Q: How does an antibody hold a surface that is part grease, part negative charge and part exposed backbone? The target is an SRPBCC domain-containing protein from Bacillota. Its site offers aromatic residues (Y11, W48, F95, Y97), acids (D4, E52, E88, E90) and a strand around V51 whose backbone can still hydrogen-bond. Each feature wants a different partner, and they sit close together.

Target sequence: MYKDINLNIHYSSPEEIWHKINEVYKSMPYWAGNDNEVKWIGKDVDLWASVEPSGIQIAGIMPDYIWNEWYSSLRHKLTESLGYEIGEPEEGYAFKYWG

Starting antibody, VH then VL: VH: QVQLLESGGGLVQPGGSLRLSCAASGFTVSKSGMSWVRQAPGKGLEWVSGIIANGEYTYYADSVKGRFTISRDNSKNTLYLQMNSLRAEDTAVYYCARETYGPKKGEELAYWGQGTLVTVSS VL: QSVLTQPPSASGTPGQRVTISCSGSSSNIGISSVSWYQQLPGTAPKLLIYKNNRRPSGVPDRFSGSKSGTSASLAISGLQSEDEADYYCSAFDFSLGSYVFGGGTKLTVL

Predicted starting complex, target first:
């Protein structure tokens, strides 16, 4: 099951915001990344992150039943860590921390 | 079916202005990421400008920042490129394109118009 | 000078496998998805590969993409005469705040 979402986090966000994002990334189930790569790997799970002008992107393969919980957890952790509601810009979630 | 039709190209003097239009059908411009891409005669492709789907952010190549403005008119389902202070090096075919990076059942593919020629010459 | 570096040309015979490289940096390919575009003579570009390795509907599976570090590659297996075209890689560059293209590769089928 291919997944492809963008979140309302702008590429020009300040360094301290990126530190918080990276800590959330590492806390998510299936974390398999390193200093150079943001990725989550497991049985039938292969996700990565990309920096795009329409927001940071999470993309790859994950079964729907794992995704529903994993993505909800990601949004919640990012919302708490960054201090504003995180979601898809297309659904009305505004960007914050423009550079 | 998705169609993109560029118009507004032509001959213009250096320092002049021109507005390109991209009329869209088969989808809603105000809900899609859109771009302008240009190609000088005999040369490669160059990204000029883009607007993300929710319209909150626009981006520009350094070569056009401060001179070009991307915008859209939801009532006409049309994307625009306002080009001011034109230079000879802006001479190119200008393409309108739809970008598809969102999640989707039945994935949307990027669509390109046929292009409109802008010639900047004395 | 293109921000992304491609060989200016490539060639092969029908049935061969050819690859086209795209070299970038940590500010573009290193952190952003790669797309590839095909431009047949006298036509607008068409999306060939997106999200590093995905094919849009209608693109044959003999076209494949990959990315490693700050470089990307397009592979065409079972080369056919209709594959003769210009090929461009593209990615977002956060330092420039814009998408960038490679210089293009002219593929000739011999």
């Amino acid at each position: 099951m291919y997944k492809d979402i963008n979140l309302n986090i702008h590429y020009s966000s300040p360094e301290e915001i990126w530190h918080k994002i990276n800590e959330v990334y590492k806390s998510m189930p299936y974390w398999a990344g390193n200093d150079n790569e943001v990725k989550w790997i497991g049985k039938d799970v292969d996700l990565w992150a990309s920096v795009e002008p329409s927001g940071i992107q999470i993309a790859g393969i994950m079964p729907d039943y794992i995704w529903n919980e994993w993505y909800s957890s990601l949004r919640h952790k990012l919302t708490e860590s960054l201090g504003y509601e995180i979601g898809e810009p297309e659904e009305g979630y505004a960007f914050k921390y423009w550079g | 079916q998705v169609q993109l039709l560029e118009s507004g190209g032509g001959l213009v003097q250096p320092g002049g202005s021109l507005r390109l239009s991209c009329a869209a059908s088969g989808f809603t411009v105000s809900k899609s990421g859109m771009s302008w891409v240009r190609q000088a005669p005999g040369k490669g492709l160059e990204w000029v400008s883009g607007i993300i789907a929710n319209g909150e952010y626009t981006y520009y190549a350094d070569s056009v920042k401060g001179r070009f403005t991307i915008s859209r008119d939801n009532s006409k389902n049309t994307l625009y490129l306002q080009m001011n202070s034109l230079r000879a090096e802006d001479t190119a075919v200008y393409y309108c394109a739809r970008e598809t990076y969102g999640p989707k059942k039945g994935e949307e593919l990027a669509y390109w118009g046929q292009g409109t020629l802008v010639t900047v010459s004395s | 000078q293109s921000v992304l570096t491609q060989p200016p040309s490539a060639s092969g015979t029908p049935g061969q496998r050819v690859t086209i490289s795209c070299s970038g940096s940590s500010s573009n390919i290193g952190i952003s998805s790669v797309s590839w575009y095909q431009q047949l003579p006298g036509t607008a570009p068409k999306l060939l590969i997106y999200k590093n390795n995905r094919r849009p509907s209608g693109v044959p599976d003999r076209f494949s993409g990959s990315k490693s570090g700050t470089s990307a590659s397009l592979a065409i297996s079972g080369l056919q005469s209709e594959d003769e075209a210009d090929y461009y890689c593209s990615a977002f560059d956060f330092s420039l705040g814009s998408y960038v293209f490679g210089g293009g590769t002219k593929l000739t089928v011999l």

A: Residues are numbered straight along each chain. Nobody has measured binding here: the structures and the effects we discuss are all computed by a structure prediction model. In the starting model, VH CDR2 lies over the target's aromatics and P89, VL CDR1 pairs with the backbone at V51, and VL K51 forms a salt bridge with D4. VL CDR3 adds F92, F94 and Y99 around Y11 and P53.

Q: The first variant is VH Y57D with VL S32Y. In CDR2, Y57 packs on the target's H10, Y11 and W98 and hydrogen-bonds to Y11. In VL CDR1, S32 hydrogen-bonds to E52 and to the backbone of V51. Is this pair something I'd regret ordering, binding-wise?

A: Probably; predicted binding gets much worse, and the starting antibody remains the working design. The model can't place the variant confidently, so there are no new contacts to trust. Aspartate has no aromatic ring to lay against H10 and Y11, which may be part of the problem, but the two mutations aren't separated.

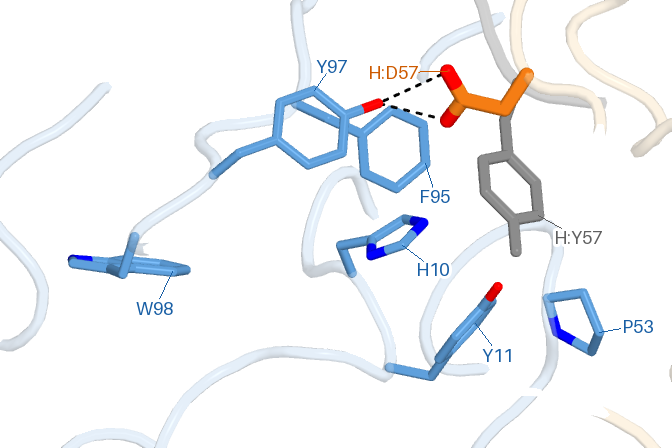
VH Y57D near the target's H10, Y11, P53, F95, Y97 and W98, with the old side chain in gray, the new one in orange and the target in blue. Only one of the repeated predictions is pictured each time, with dashes for its possible hydrogen bonds; the description keeps to bonds found in a majority of the models.

Q: Next is VL G97V/Y99W, both in CDR3. G97 only grazes the target's Y11, while Y99 packs on P53 and hydrogen-bonds to E52. Does the variant undermine what the working design already does well?

A: Yes, by prediction it undermines it badly, and the working design stands. Again the modelled complex has no dependable placement. Both new side chains are bulkier, so crowding is a fair guess, though which one matters is unknown.

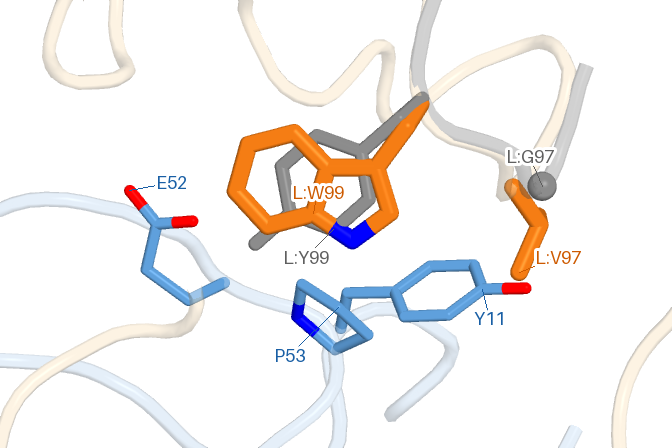
VL Y99W and G97V laid onto the earlier design's pose, with the target's Y11, E52 and P53.

Q: Now a single mutation, VH G102T, in CDR3. That glycine has no steady contact with the target. Does the change damage binding?

A: It does; the model expects binding to suffer heavily, so G102 stays. The pose is lost here too, and since the glycine touched nothing, contacts can't explain why. Perhaps the loop has little room for a branched side chain.

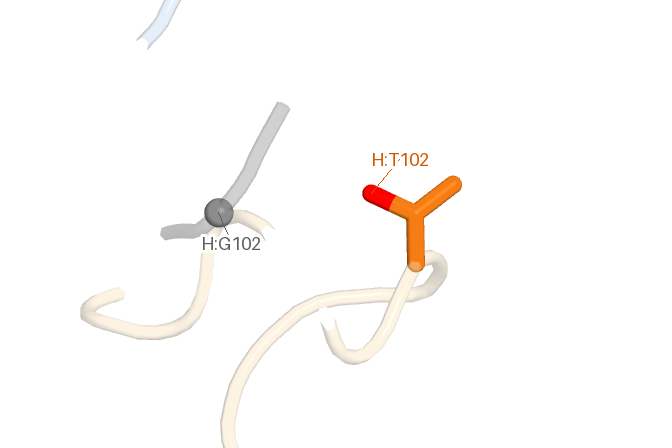
VH G102T laid onto the earlier design's pose, with no target residue close enough to be drawn.

Q: What does VH E56L with VL R54K/F92L do to binding? VH E56, in CDR2, skims A94, F95 and W98 of the target. VL R54, in CDR2, packs on Y2, and VL F92, in CDR3, packs on Y11 and P53.

A: It weakens predicted binding severely, and all three original residues stay. There is no reliable pose to read. Leucine is greasy but lacks the ring F92 sets against Y11 and P53; that loss may contribute, though three mutations share the result.

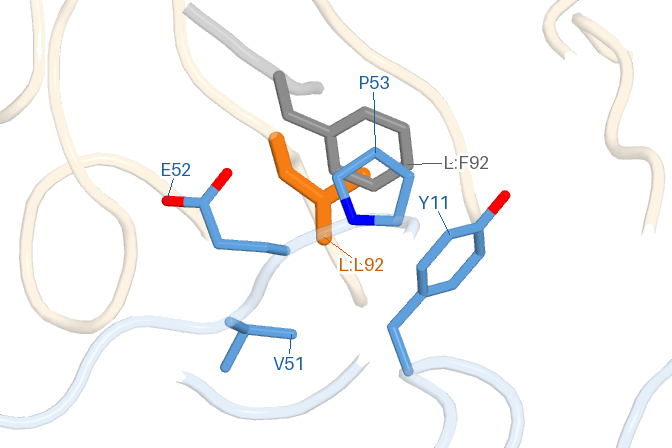
VL F92L beside the target's Y11, V51, E52 and P53.

Q: Would VH G55S with VL I31L be considered an affinity-maturing change? G55, in VH CDR2, has no steady target contact. I31, in VL CDR1, packs on V51 and pairs with it backbone to backbone.

A: Yes, the prediction is that it matures affinity, by a plain margin. S55 and L31 both enter the working design. L31 keeps the backbone pairing but not the steady side-chain packing, and S55 still touches nothing. Nearby, VL S33 and K51 now pack on W48 and F94 on V51, while VH N54 loses P89. The extra packing around W48 and V51 may be what helps; neither mutation can claim the credit alone.

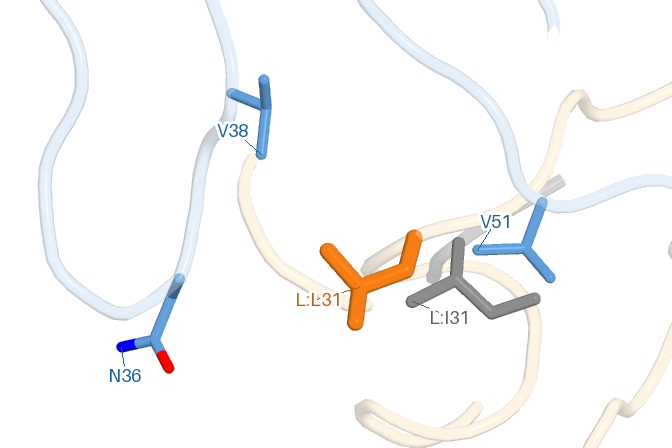
VL I31L beside the target's N36, V38 and V51.

Q: VL S32N changes one CDR1 residue, whose side chain now hydrogen-bonds to the backbone of V51. Any binding penalty?

A: Yes, a plain predicted penalty, so S32 stays. N32 keeps that hydrogen bond and even packs on V51. Elsewhere, though, VH Y57 trades its packing on Y11 and Y97 for W98, and VL S33 lets go of W48. The larger side chain may shift its neighbors, costing more than it adds.

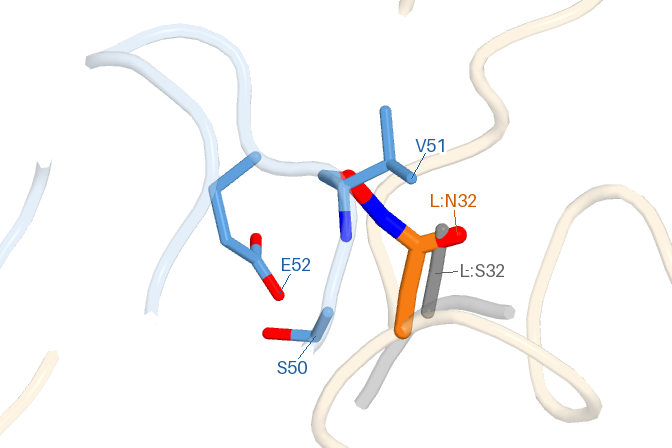
VL S32N beside the target's S50, V51 and E52.

Q: Is VH Y57Q/K105H/E107D something I'd regret ordering? Y57 packs on H10, Y11 and Y97 and hydrogen-bonds to H10 and Y11. In CDR3, K105 packs on N6 and forms a salt bridge with E90, while E107 has no steady contact.

A: Probably; predicted binding is worse, and the working design doesn't change. VH Q57 reaches only W98. H105 packs on S54 and makes a backbone hydrogen bond to the target's own Q57, but the salt bridge is gone. D107 packs on E52, a residue of like charge. Losing both a ring and a charge pair could explain the drop, with the shares unknown.

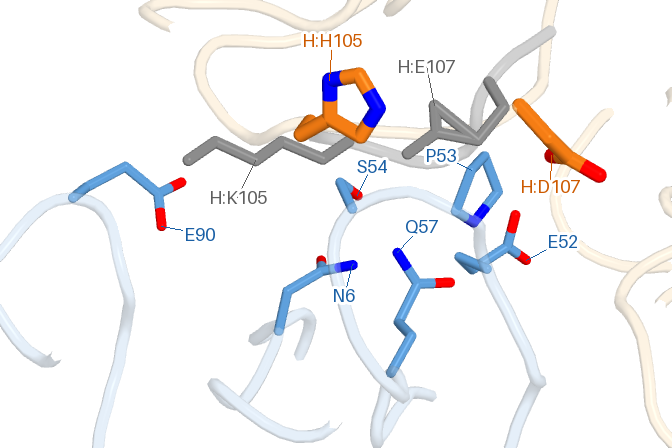
VH K105H and E107D near the target's N6, E52, P53, S54, Q57 and E90.

Q: Does VH Y59L with VL F92L/G97Q undermine the working design? Y59, in VH CDR2, packs on P53. In VL CDR3, F92 packs on Y11, E52 and P53, and G97 grazes Y11.

A: Yes, it's predicted to undermine it drastically, and none of the three is kept. The model gives no trustworthy pose. Two aromatic rings near P53 disappear at once, a plausible cause, but the added bulk at G97 can't be ruled out.

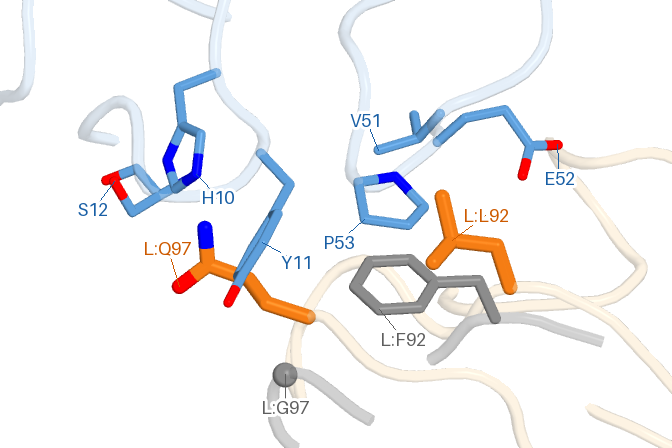
VL F92L and G97Q laid onto the earlier design's pose, with the target's H10, Y11, S12, V51, E52 and P53.

Q: Assess VH E107D with VL S32A/F92V. E107 has no steady contact, S32 hydrogen-bonds to V51's backbone, and F92 packs on Y11, E52 and P53. Does the variant damage binding?

A: It does; binding suffers greatly in the prediction, and the working design holds its place. The placement can't be trusted. Alanine can't make S32's side-chain hydrogen bond and valine has no ring, so either loss could matter, and the variant doesn't say which.

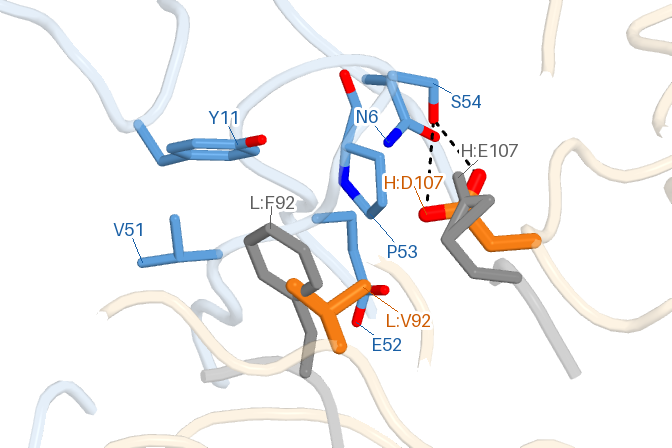
VL F92V and VH E107D near the target's N6, Y11, V51, E52, P53 and S54.

Q: What does VL F94V do to binding? This is a lone CDR3 mutation, and F94 packs on V51.

A: It strengthens predicted binding by a plain margin, so V94 joins the working design. V94 still packs on V51, while nearby F92 loses its contact with E52. A compact greasy side chain seems to suit this spot as well as a ring or better, perhaps because it takes up less room.

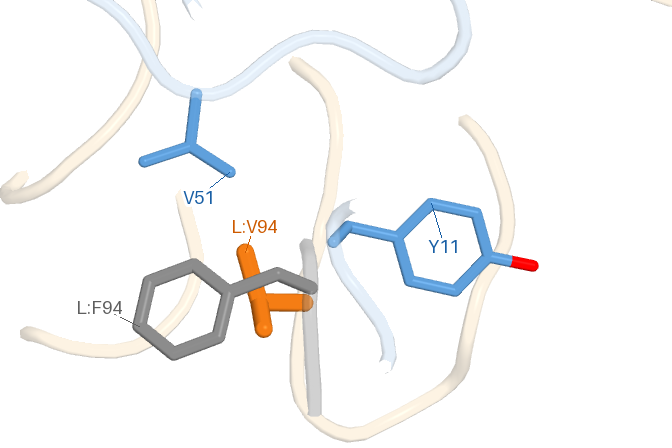
VL F94V beside the target's Y11 and V51.

Q: Would VH N54S/Y57F with VL R54K be affinity-maturing? VH N54 packs on P89. Y57 packs on H10, Y11 and Y97 and hydrogen-bonds to Y11. VL R54 packs on Y2.

A: No, predicted affinity stays about flat, so none is adopted. S54 still packs on P89, F57 on all three of Y57's partners, and K54 on Y2. Y57's hydrogen bond goes, as does VL S32's to V51. The kept ring may cover for the missing hydroxyl, though three mutations could also offset one another.

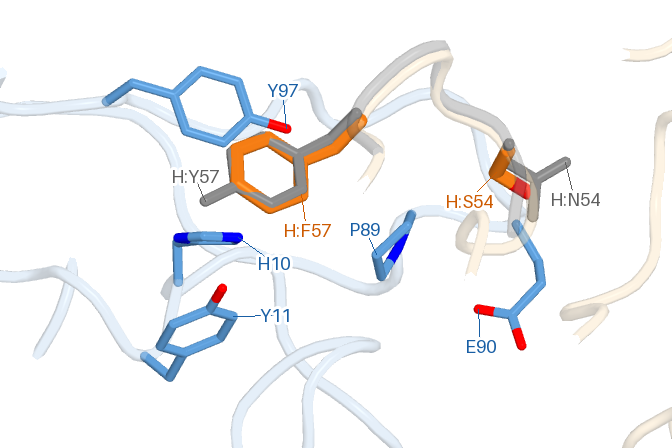
VH Y57F and N54S near the target's H10, Y11, P89, E90 and Y97.

Q: Any binding penalty from VH K105N with VL S33I/G97V? K105 forms salt bridges with E88 and E90. S33, in VL CDR1, packs on W48, hydrogen-bonds to E52 and makes a backbone hydrogen bond to S50. G97 skims Y11.

A: Yes, a large predicted penalty, and the working design stays put. Contacts are plentiful: N105 hydrogen-bonds to E90, I33 packs on W48 and E52, V97 packs on Y11, and VH K104 picks up a salt bridge with E88. But K105's charge pairing is gone, as are S33's side-chain hydrogen bond and S32's bond to V51. Trading charge and polarity for grease beside acids may be costly; the mutations aren't separated.

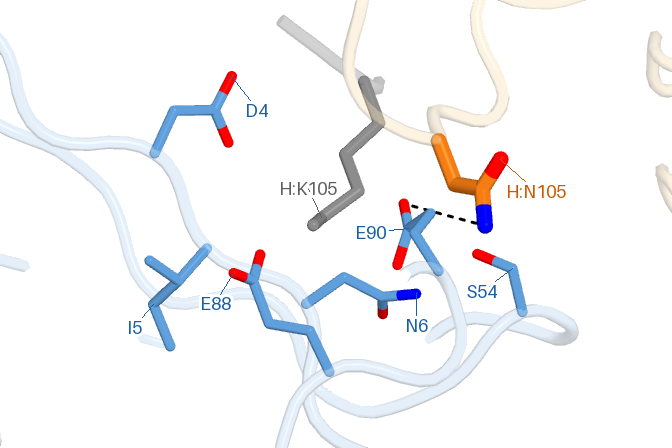
VH K105N near the target's D4, I5, N6, S54, E88 and E90.

Q: Is VH I52V/N54Y with VL S98A something I'd regret ordering? I52, in VH CDR2, packs on P53, S54, F95 and Y97, and N54 on P89. S98, in VL CDR3, has no steady contact.

A: No, it plainly improves predicted binding, and V52, Y54 and A98 all carry forward. V52 keeps P53 and F95, Y54 covers P89 and E90, and A98 still touches nothing. The model also drops K105's salt bridge with E90 and S33's backbone bond to S50. Y54's broad ring against P89 may outweigh those losses, but the gain belongs to the trio.

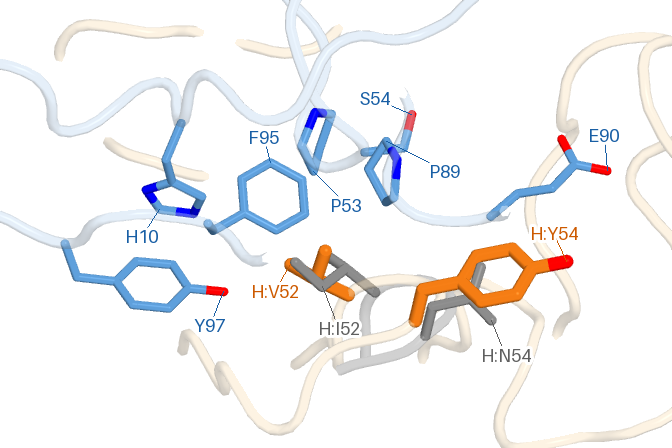
VH I52V and N54Y near the target's H10, P53, S54, P89, E90, F95 and Y97.

Q: Does VH G102S with VL N53K undermine the working design? G102 grazes D4 and N6, and N53, in VL CDR2, has no steady contact.

A: No, it keeps pace in the prediction, roughly level, so neither is adopted. S102 gains hydrogen bonds to D4 and the target's Q57, plus a backbone one to N6. VH P103 loses its packing on D4, and K53 touches nothing. The new polar contacts may simply repay what P103 gives up.

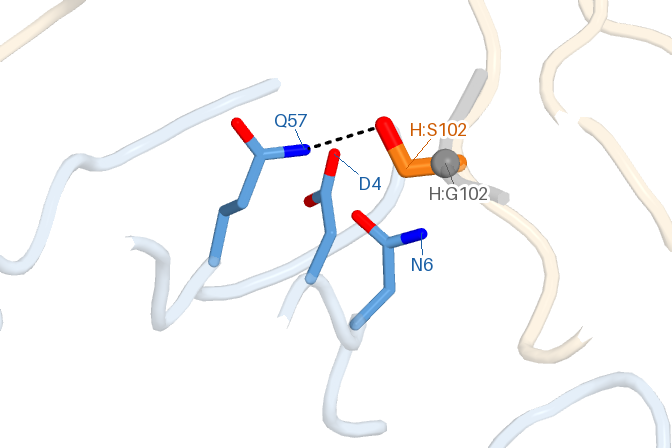
VH G102S near the target's D4, N6 and Q57.

Q: Assess VH G106P, in CDR3, where the glycine has no steady contact. Does it damage binding?

A: It doesn't; predicted binding is about the same, and G106 stays. P106 touches nothing either, and P103 loses D4. The contacts offer no clear reason why that loss costs so little.

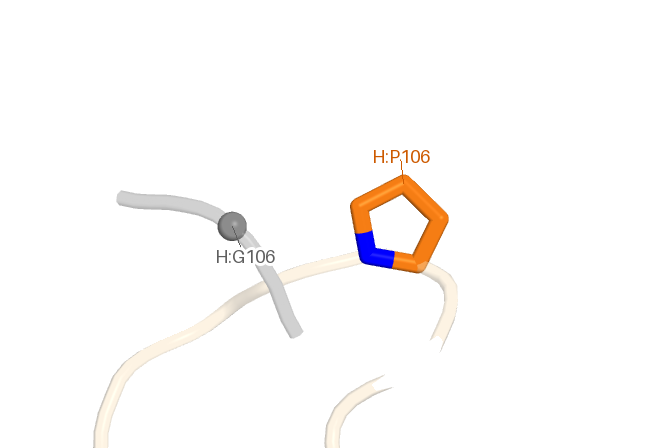
VH G106P, with the old binder laid onto the new pose and no target residue close enough to be drawn.

Q: What does VH K105N do on its own? In the current model K105 has no steady target contact.

A: It weakens predicted binding, plainly, so the lysine stays. N105 has no steady contact either. VL S33 regains its backbone bond to S50, but VH Y101 loses S54 and P103 loses D4. The contacts don't settle the cause; removing a positive charge near so many acids is one possibility.

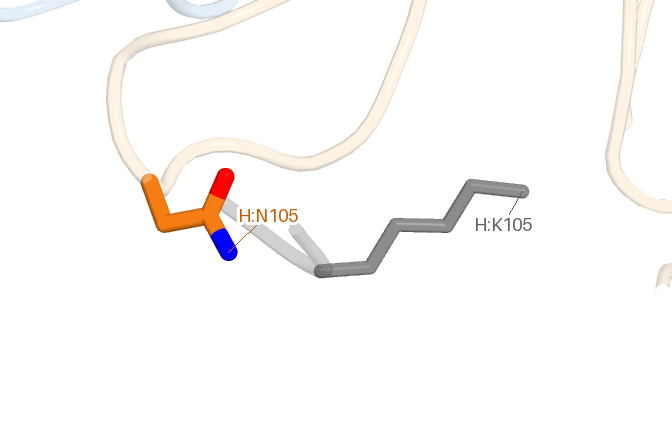
VH K105N, with the old binder laid onto the new pose and no target residue close enough to be drawn.

Q: So where does the working design end up?

A: It carries VH I52V/N54Y/G55S and VL I31L/F94V/S98A, and is predicted to bind far better than the starting antibody. This is the best design overall.

Final antibody, VH then VL: VH: QVQLLESGGGLVQPGGSLRLSCAASGFTVSKSGMSWVRQAPGKGLEWVSGIVAYSEYTYYADSVKGRFTISRDNSKNTLYLQMNSLRAEDTAVYYCARETYGPKKGEELAYWGQGTLVTVSS VL: QSVLTQPPSASGTPGQRVTISCSGSSSNIGLSSVSWYQQLPGTAPKLLIYKNNRRPSGVPDRFSGSKSGTSASLAISGLQSEDEADYYCSAFDVSLGAYVFGGGTKLTVL

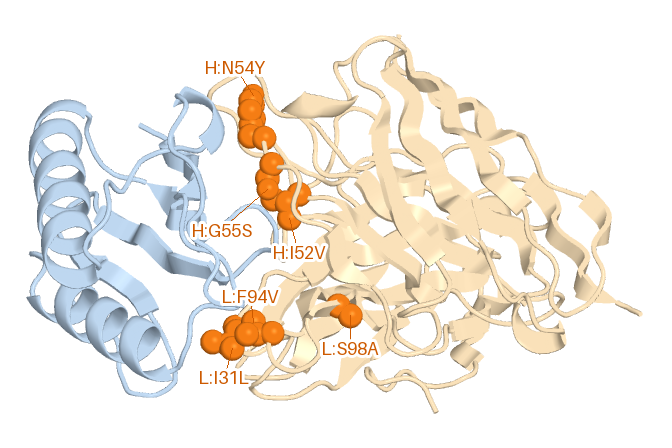
The whole final complex, with the target in pale blue, the binder in pale orange and the side chains that differ from the start as orange spheres.

Q: What does this target want from a binder?

A: The predictions favor an aromatic ring at VH 57, against H10, Y11 and Y97. Phenylalanine holds level in a group, while variants with aspartate or glutamine fall. At VH 54, tyrosine over P89 and E90 belongs to an improving trio. Keep VL F92 by Y11 and P53: every variant replacing it with leucine or valine does far worse, though always alongside other mutations. VH Y59 and VL Y99, both at P53, are best left aromatic on similarly shared evidence.

Near V51, fit matters more than rings. Valine at VL 94 helps on its own, and leucine at VL 31 sits in an improving pair. VL S32 should stay small and polar: asparagine alone hurts, and the tyrosine and alanine variants fail in company.

Facing the acids, favor positive charge. In the final model VL K51 pairs with D4 and VH K104 with E88. Keep VH K105 as well, since asparagine alone costs binding even without a steady contact to lose.

Avoid bulk at VH G102, where threonine alone is badly predicted but serine, in a pair, is tolerated. Be wary of filling VL G97, since all three variants that do so fall far, never in isolation. And don't judge by contacts alone: several variants gain them and still rank no better.